# Fitting a minibinder to a phage T4 protein

The surface this binder covers runs from loops bearing aromatic side chains, across a short helix, to a helical face with both hydrophobic and acidic residues. It belongs to the uncharacterized 17.5 kDa protein of the tk-vs intergenic region of Enterobacteria phage T4. All structures and binding effects here come from computer prediction, not from experiments.

The target sequence: MIVKYIKGDIVALFAEGKNIAHGCNCFHTMGSGVAGQLTKAFPKILEADKLQTEWGDVTKLGSYSVYEKYFRTHKAYCFNLYTQFQPGPNFEYSALMNCMLELNEFGENKLIKPTIYMPRIGAGIGKGNWDIIEGILDTYSSKLEIVIVDWEPLL

The 88-residue starting binder: LFEGLPGEERDEGRRQRQYHPDYKAFLDEASAQLIAIGPDATERQIEAVARRVAARALARVPPRVRRVLLRKGINFFRKLVAAMRRAR

The predicted pose of the binder on its target:
Amino acid sequence: MIVKYIKGDIVALFAEGKNIAHGCNCFHTMGSGVAGQLTKAFPKILEADKLQTEWGDVTKLGSYSVYEKYFRTHKAYCFNLYTQFQPGPNFEYSALMNCMLELNEFGENKLIKPTIYMPRIGAGIGKGNWDIIEGILDTYSSKLEIVIVDWEPLL
Amino acid sequence: LFEGLPGEERDEGRRQRQYHPDYKAFLDEASAQLIAIGPDATERQIEAVARRVAARALARVPPRVRRVLLRKGINFFRKLVAAMRRAR
Repeated sequence: MIVKYIKGDIVALFAEGKNIAHGCNCFHTMGSGVAGQLTKAFPKILEADKLQTEWGDVTKLGSYSVYEKYFRTHKAYCFNLYTQFQPGPNFEYSALMNCMLELNEFGENKLIKPTIYMPRIGAGIGKGNWDIIEGILDTYSSKLEIVIVDWEPLL
Repeated sequence: LFEGLPGEERDEGRRQRQYHPDYKAFLDEASAQLIAIGPDATERQIEAVARRVAARALARVPPRVRRVLLRKGINFFRKLVAAMRRAR
């Protein structure tokens, strides 16, 4: 479930060893928005997308690929959630719902409920309605702790 | 798939884009019907809704591709019903 909203930088959170998720298209592109910032800092996020999935495969919708980054004492996950088919203003609510059903299974398989940091997935470039998206995230995440990260520059 | 041959990759992506509206309609319509049935939807009802909606929404999709999309959809719909049961 969504446990809080914070202001911060999701790139920095992943660098610190936090688990993160972000929205993706199905065409191996992460050039803008949160995905662009993440792949600029961590090119292996896009590599995971390219190695684990087929370019333009419609069956990616509602699933994810994952980059596992190793830290000294643990590993952290970056989940590439396939929430739209094509890039641009093409967010799909059913795709997010199905992504969350799959991500919740990942949480169900953990001894400790994982905390996952997310931007407002789908509400930016994707042109989704955040009130609906928030409801989906909260409803389908009983095995997760979700922290919504509103971008704020570090001063 | 065709990682080393850009023309073949674009042709495959073009074929997948052609089915995207049909698959989206299938997922949206079946999910809406199962949400309306609610948390007590049986396995039999999940499959019946999925097949009935697929026969309509995926009618133009080649049978081999339709089978893949239907199987994928049924898996999502089972998880959807299980999640509704937990929220009850």

Each trial makes one or more replacements in the parent, meaning the best binder so far.

## The N-terminus and first helix

The binder's Leu1 has no steady partner on the target. Does the p.Leu1His variant bind more tightly than the parent? No, predicted binding is essentially unchanged, so the parent stays. The backbone of His1 hydrogen-bonds to target Gln86 and binder Phe2 meets target Phe27, Phe85 and Gln86, but losses elsewhere may offset these gains.

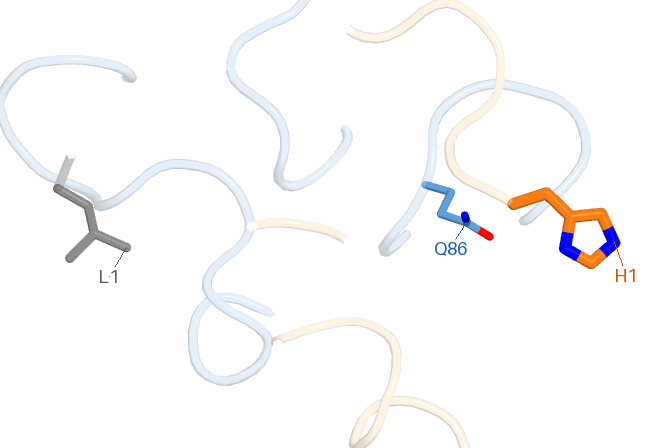
The p.Leu1His replacement by target Gln86, with the old side chain gray, the new one orange and the target blue. Only one of the repeated predictions is pictured each time, with dashes for its possible hydrogen bonds; the text follows the consensus of the predictions, so the two can differ.

Binder Glu9 rests against target Trp55, which Arg10 only grazes, while His20 lies against target Val58 and Phe85 and hydrogen-bonds to Glu92. Are p.Glu9Ala, p.Arg10Tyr and p.His20Arg together deleterious? Yes, they are predicted to be. The binder cannot be placed reliably, and no single replacement can be blamed.

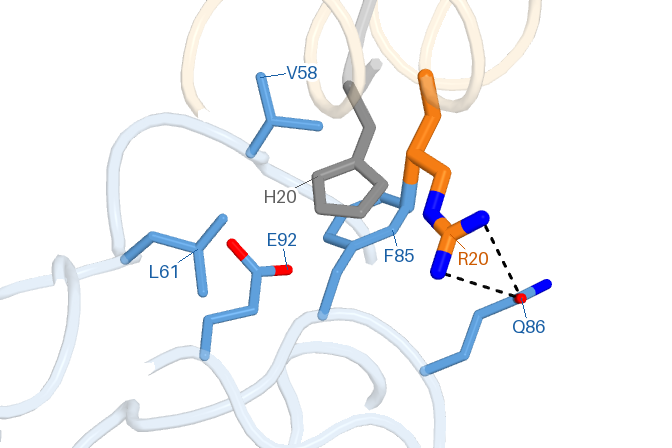
The p.His20Arg replacement among target Val58, Leu61, Phe85, Gln86 and Glu92.

Does p.His20Val alone, at that same site, improve binding? No, it makes predicted binding worse and leaves the pose uncertain. Valine is hydrophobic but short, and its side chain cannot hydrogen-bond to target Glu92, which may account for the loss.

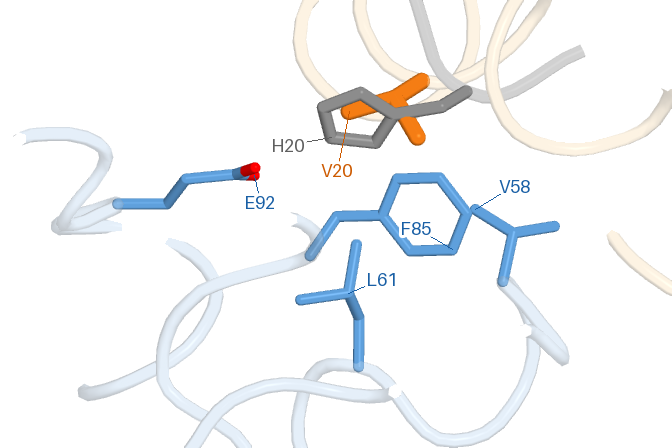
The p.His20Val replacement among target Val58, Leu61, Phe85 and Glu92.

Binder Tyr23 leans on target Val58. Would the binder bind better or worse after p.Tyr23Ile? Worse, by the prediction, and no dependable arrangement emerges. A branched isoleucine may lack the ring's reach.

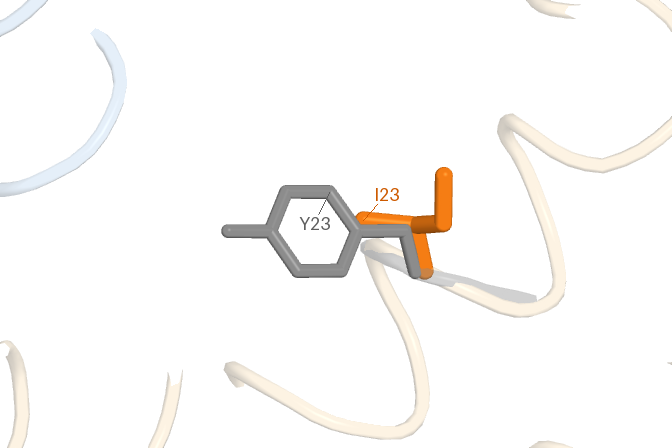
The p.Tyr23Ile replacement, with no target residue close enough to draw.

Binder Gln16 touches target Gly56 and Asp57 and hydrogen-bonds to the backbone of Val58. Does p.Gln16Ile strengthen or weaken the complex? It weakens the modelled complex, whose geometry becomes doubtful. An amide probably suits this exposed target backbone better than a hydrocarbon does.

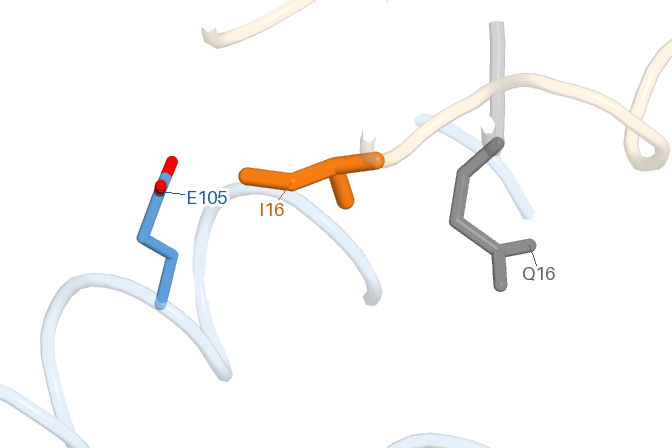
The p.Gln16Ile replacement with target Glu105, the old binder overlaid on the new pose.

Suppose p.Glu9Leu is introduced where the glutamate meets target Trp55. What happens to binding? Little change is predicted, and the parent stays. Leu9 merely brushes target Glu54, while binder Leu1 and Phe2 take over at Trp55, perhaps compensating. Binder Gln16 loses its hydrogen bond.

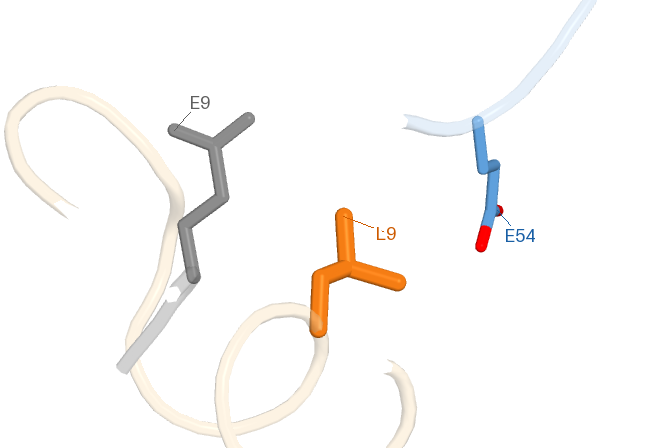
The p.Glu9Leu replacement near target Glu54.

Binder Leu27 skims target Ser94 and Asn98, Asp28 hydrogen-bonds to that serine, and Leu1 is free. Do p.Leu1His, p.Leu27Gln and p.Asp28Leu give tighter binding than the parent? No, predicted binding is weaker, with no trustworthy pose. Since p.Leu1His alone is neutral, suspicion falls on the other two, which remove a hydrophobic side chain and a hydrogen-bonding one.

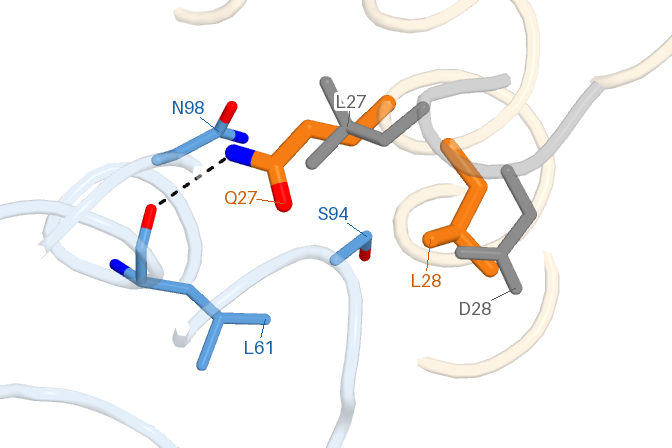
The p.Leu27Gln and p.Asp28Leu replacements near target Leu61, Ser94 and Asn98.

Binder Gly13 is just within reach of target Trp55. Is p.Gly13Leu deleterious? Yes, in the prediction it is, and the binder's position is unresolved. Glycine may leave room for a close approach that leucine obstructs.

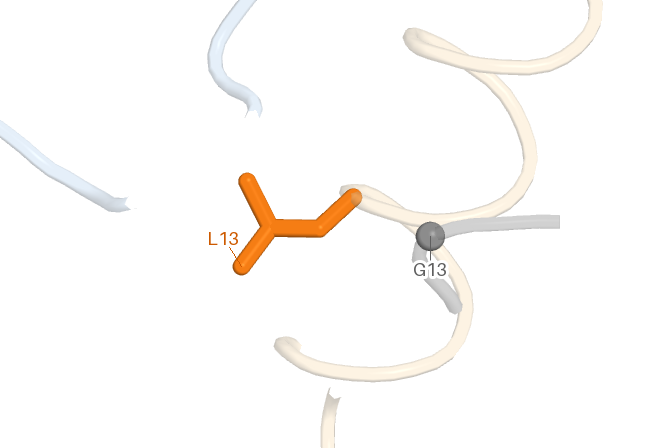
The p.Gly13Leu replacement, with no target residue near enough to show.

Back at binder His20, beside target Val58, Phe85 and Glu92, does p.His20Lys improve binding? No, computed binding worsens and the placement is unreliable. Lysine could pair with the glutamate, yet it loses ground as valine does, suggesting that the site prefers a ring that both packs and hydrogen-bonds.

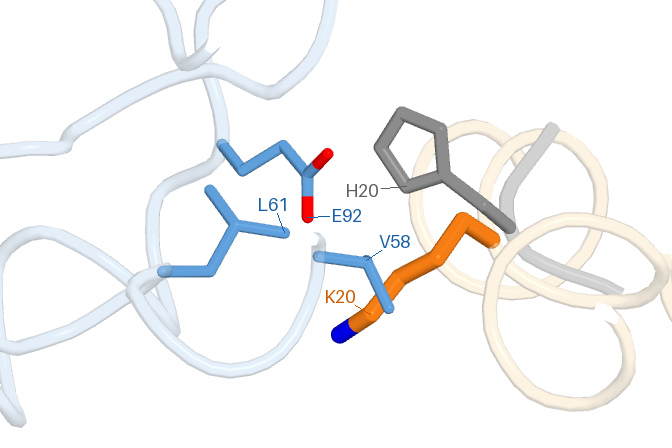
The p.His20Lys replacement with target Val58, Leu61 and Glu92.

## The third helix and the target's helical face

Binder Arg86 forms a salt bridge with target Glu108. Would binding be better or worse after p.Arg86Lys? Worse, the calculation suggests, with no settled pose. The charge is preserved, so arginine's reach or broader hydrogen bonding may be what matters.

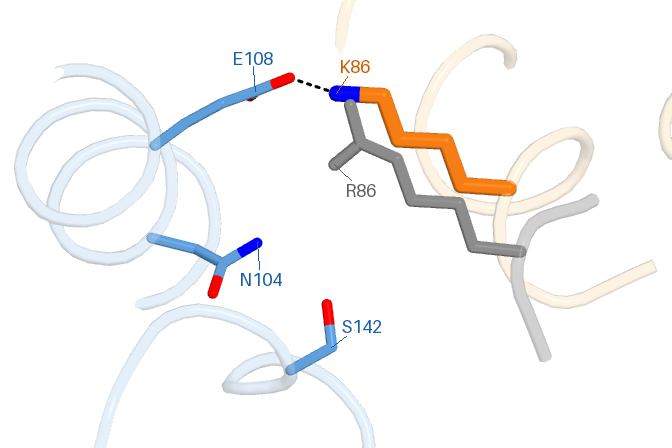
The p.Arg86Lys replacement near target Asn104, Glu108 and Ser142.

Binder Phe76 touches target Gly62, Asn98 and Glu102. Binder Lys79 lies along target Leu101 and forms salt bridges with Glu102 and Glu105, while His20 holds target Glu92. Do p.His20Phe, p.Phe76Lys and p.Lys79Phe strengthen or weaken the complex? They are predicted to weaken it, leaving no reliable contacts to inspect. Losing histidine may be enough, so this says little about the other two positions.

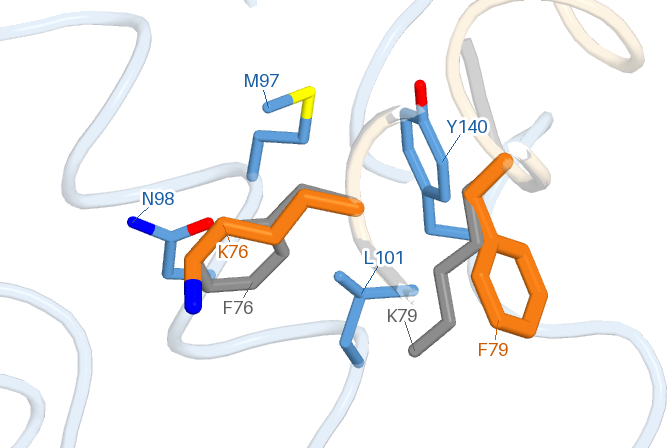
The p.Phe76Lys and p.Lys79Phe replacements with target Met97, Asn98, Leu101 and Tyr140.

Suppose p.Lys79Met alone replaces that salt-bridging lysine. What happens to binding? It is predicted to improve greatly, and this variant becomes the parent. Met79 nestles against target Met97, Leu101 and Tyr140. The binder shifts, bringing its Tyr23 to target Leu61 and its Val68 to target Thr59, while its Gln16 and Asp28 lose their hydrogen bonds. Covering this hydrophobic patch is probably worth more than salt bridges that compete with water.

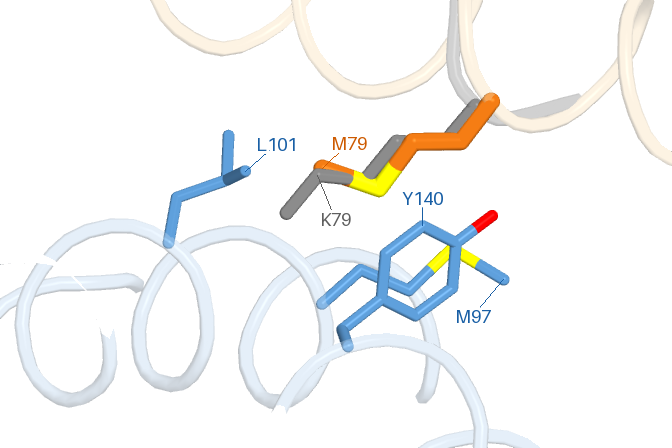
The p.Lys79Met replacement with target Met97, Leu101 and Tyr140.

With Met79 on that patch, does the p.Met79Trp variant bind more tightly than the parent? No, modelled binding is essentially unchanged, so methionine stays. Trp79 keeps target Met97 and Tyr140 but trades Leu101 for Ile136. The patch seems to accept large hydrophobic side chains of different shapes.

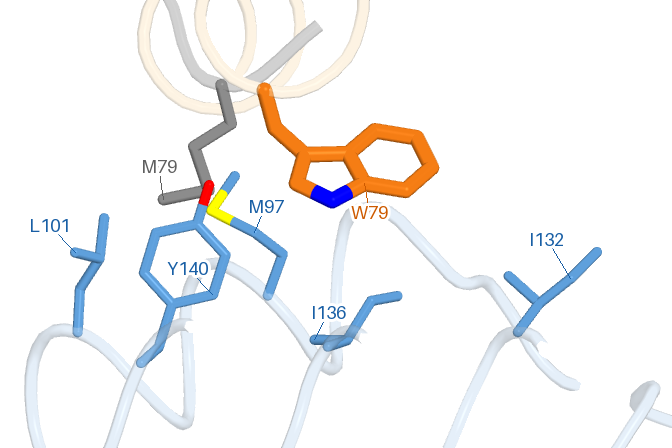
The p.Met79Trp replacement among target Met97, Leu101, Ile132, Ile136 and Tyr140.

## Across both contact helices

Binder Lys24 grazes target Glu92, Val65 sits against target Thr59, and Asn75 hydrogen-bonds to target Asn98 while touching Leu101. Are p.Lys24Gln, p.Val65Ser and p.Asn75Asp deleterious? No, they are slightly advantageous in the prediction, and all three pass into the parent. Gln24 still grazes Glu92, and Asp75 keeps Leu101 without the hydrogen bond. Ser65 scarcely reaches Thr59, which binder Leu69 now contacts. These contacts do not clearly explain the small gain.

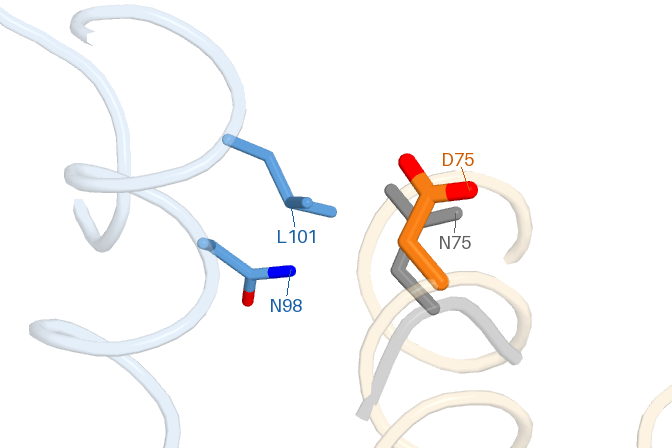
The p.Asn75Asp replacement beside target Asn98 and Leu101.

Binder Leu1 remains free, Arg17 lies against target Phe27 and Phe85, and Met79 covers the hydrophobic patch. Do p.Leu1Met, p.Arg17Glu and p.Met79Ala improve binding? No, they make predicted binding worse. Met1 finds no partner and Glu17 keeps both rings, but Ala79 loses target Leu101. Poorer coverage of the patch is a plausible cause, though the charge reversal may contribute.

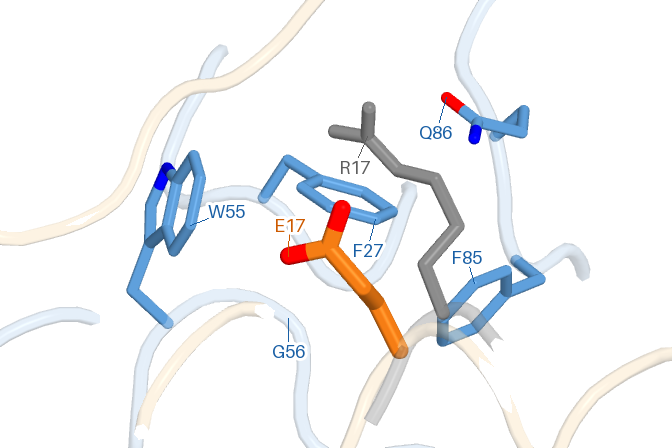
The p.Arg17Glu replacement among target Phe27, Trp55, Gly56, Phe85 and Gln86.

Binder Phe2 has no lasting contact, Leu27 brushes target Ser94, and Asp75 touches target Leu101. Would binding be better or worse after p.Phe2Trp, p.Leu27Thr and p.Asp75Phe? Far worse, as computed. Neither Trp2 nor Thr27 engages the target steadily, and Phe75 stays on Leu101. Binder Arg17 leaves both target phenylalanines as Leu5 moves onto target Phe27 and Gln86. This rearrangement may be costly, but it cannot be traced to one replacement.

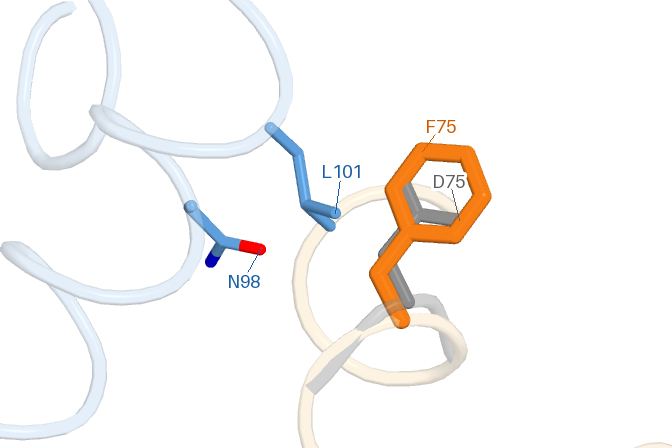
The p.Asp75Phe replacement beside target Asn98 and Leu101.

In the parent, Arg17 still rests on target Phe27 and Phe85. Does p.Arg17Gln strengthen or weaken the complex? It is predicted to do neither, and arginine stays. Gln17 keeps both rings and adds a hydrogen bond to target Gln86. Arginine, glutamate and glutamine all reach these rings, so the contact probably depends more on length than on charge.

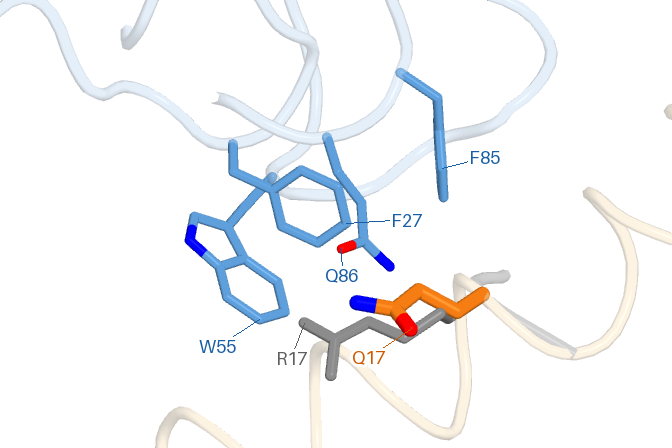
The p.Arg17Gln replacement among target Phe27, Trp55, Phe85 and Gln86.

Binder Glu9 now only skims target Trp55. Binder Lys72 hydrogen-bonds to the target backbone at Thr59 and Leu61, and through its own backbone to Asn98, while binder Arg86 bonds to target Tyr140. Suppose p.Glu9Phe, p.Lys72Asn and p.Arg86Gln are introduced. What happens to binding? It is expected to weaken. The pose moves, Phe9 and Gln86 lack steady partners, and Asn72 loses the Thr59 bond. The shorter side chains at 72 and 86 may fail to span the gap, though neither is tested alone.

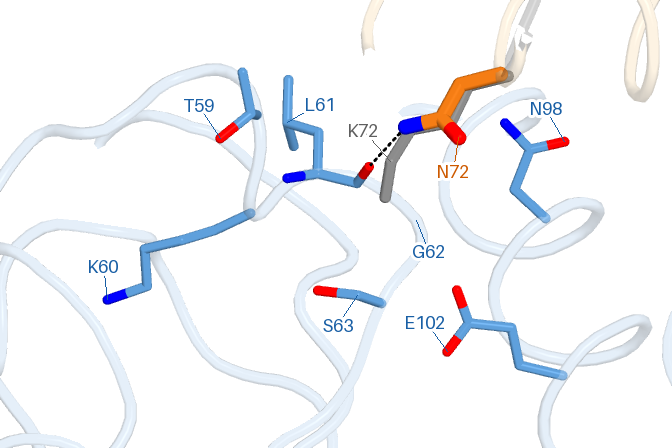
The p.Lys72Asn replacement with target Thr59 through Ser63, Asn98 and Glu102.

Binder Pro21 sits in the first helix without a steady target contact. Does the p.Pro21Arg variant bind more tightly than the parent? Yes, it is predicted to, and it becomes the parent. Arg21 has no steady partner either, but binder Gln16 regains its bond to target Val58. Binder Arg17 trades target Phe27 for Gln86, and Tyr23 leaves target Val58 and Leu61. Proline lacks the backbone hydrogen that helices use, so removing it may let the helix settle around His20.

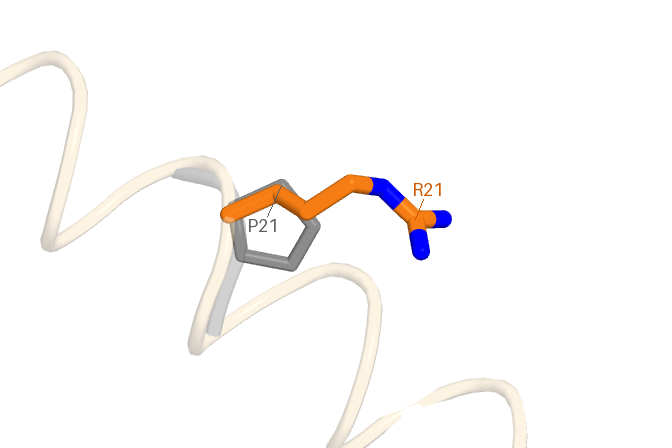
The p.Pro21Arg replacement, with no target residue within drawing distance.

## The interface as a whole

The best design combines p.Pro21Arg, p.Lys24Gln, p.Val65Ser, p.Asn75Asp and p.Lys79Met. It is predicted to bind far better than the start, with a confidently modelled interface.

Its sequence: LFEGLPGEERDEGRRQRQYHRDYQAFLDEASAQLIAIGPDATERQIEAVARRVAARALARVPPRSRRVLLRKGIDFFRMLVAAMRRAR

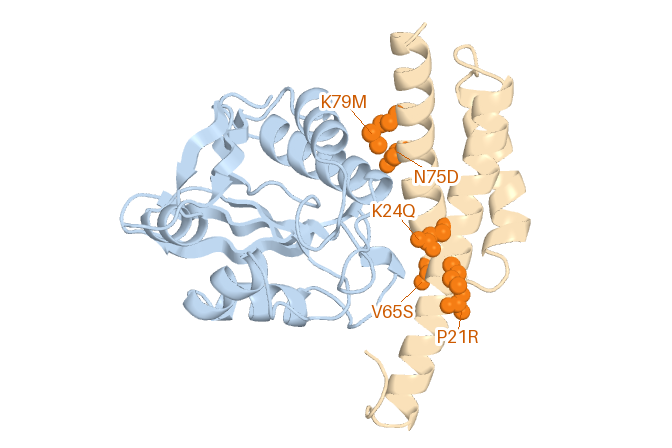
The final complex, with the target pale blue, the binder pale orange and the changed side chains as orange spheres.

On the third helix, the predictions favor a large hydrophobic side chain at binder position 79, methionine or tryptophan, against the target patch of Met97, Leu101 and Tyr140. Binder Phe76 adjoins it on target Ser94 and Met97, while Val68 and Leu69 cover target Thr59. Long hydrogen-bond donors appear useful too, with binder Lys72 reaching the target backbone and Arg86 reaching target Tyr140.

On the first helix, they favor His20 against target Val58, Phe85 and Glu92, Gln16 at the target backbone, arginine or glutamine at 17, and arginine over proline at 21. Binder Leu1, Phe2 and Leu5 together cover target Phe27 and Trp55, although positions 1 and 9 tolerate some change. The predictions argue against replacing His20, adding bulk at Gly13, putting isoleucine at 16 or 23, and shortening Arg86.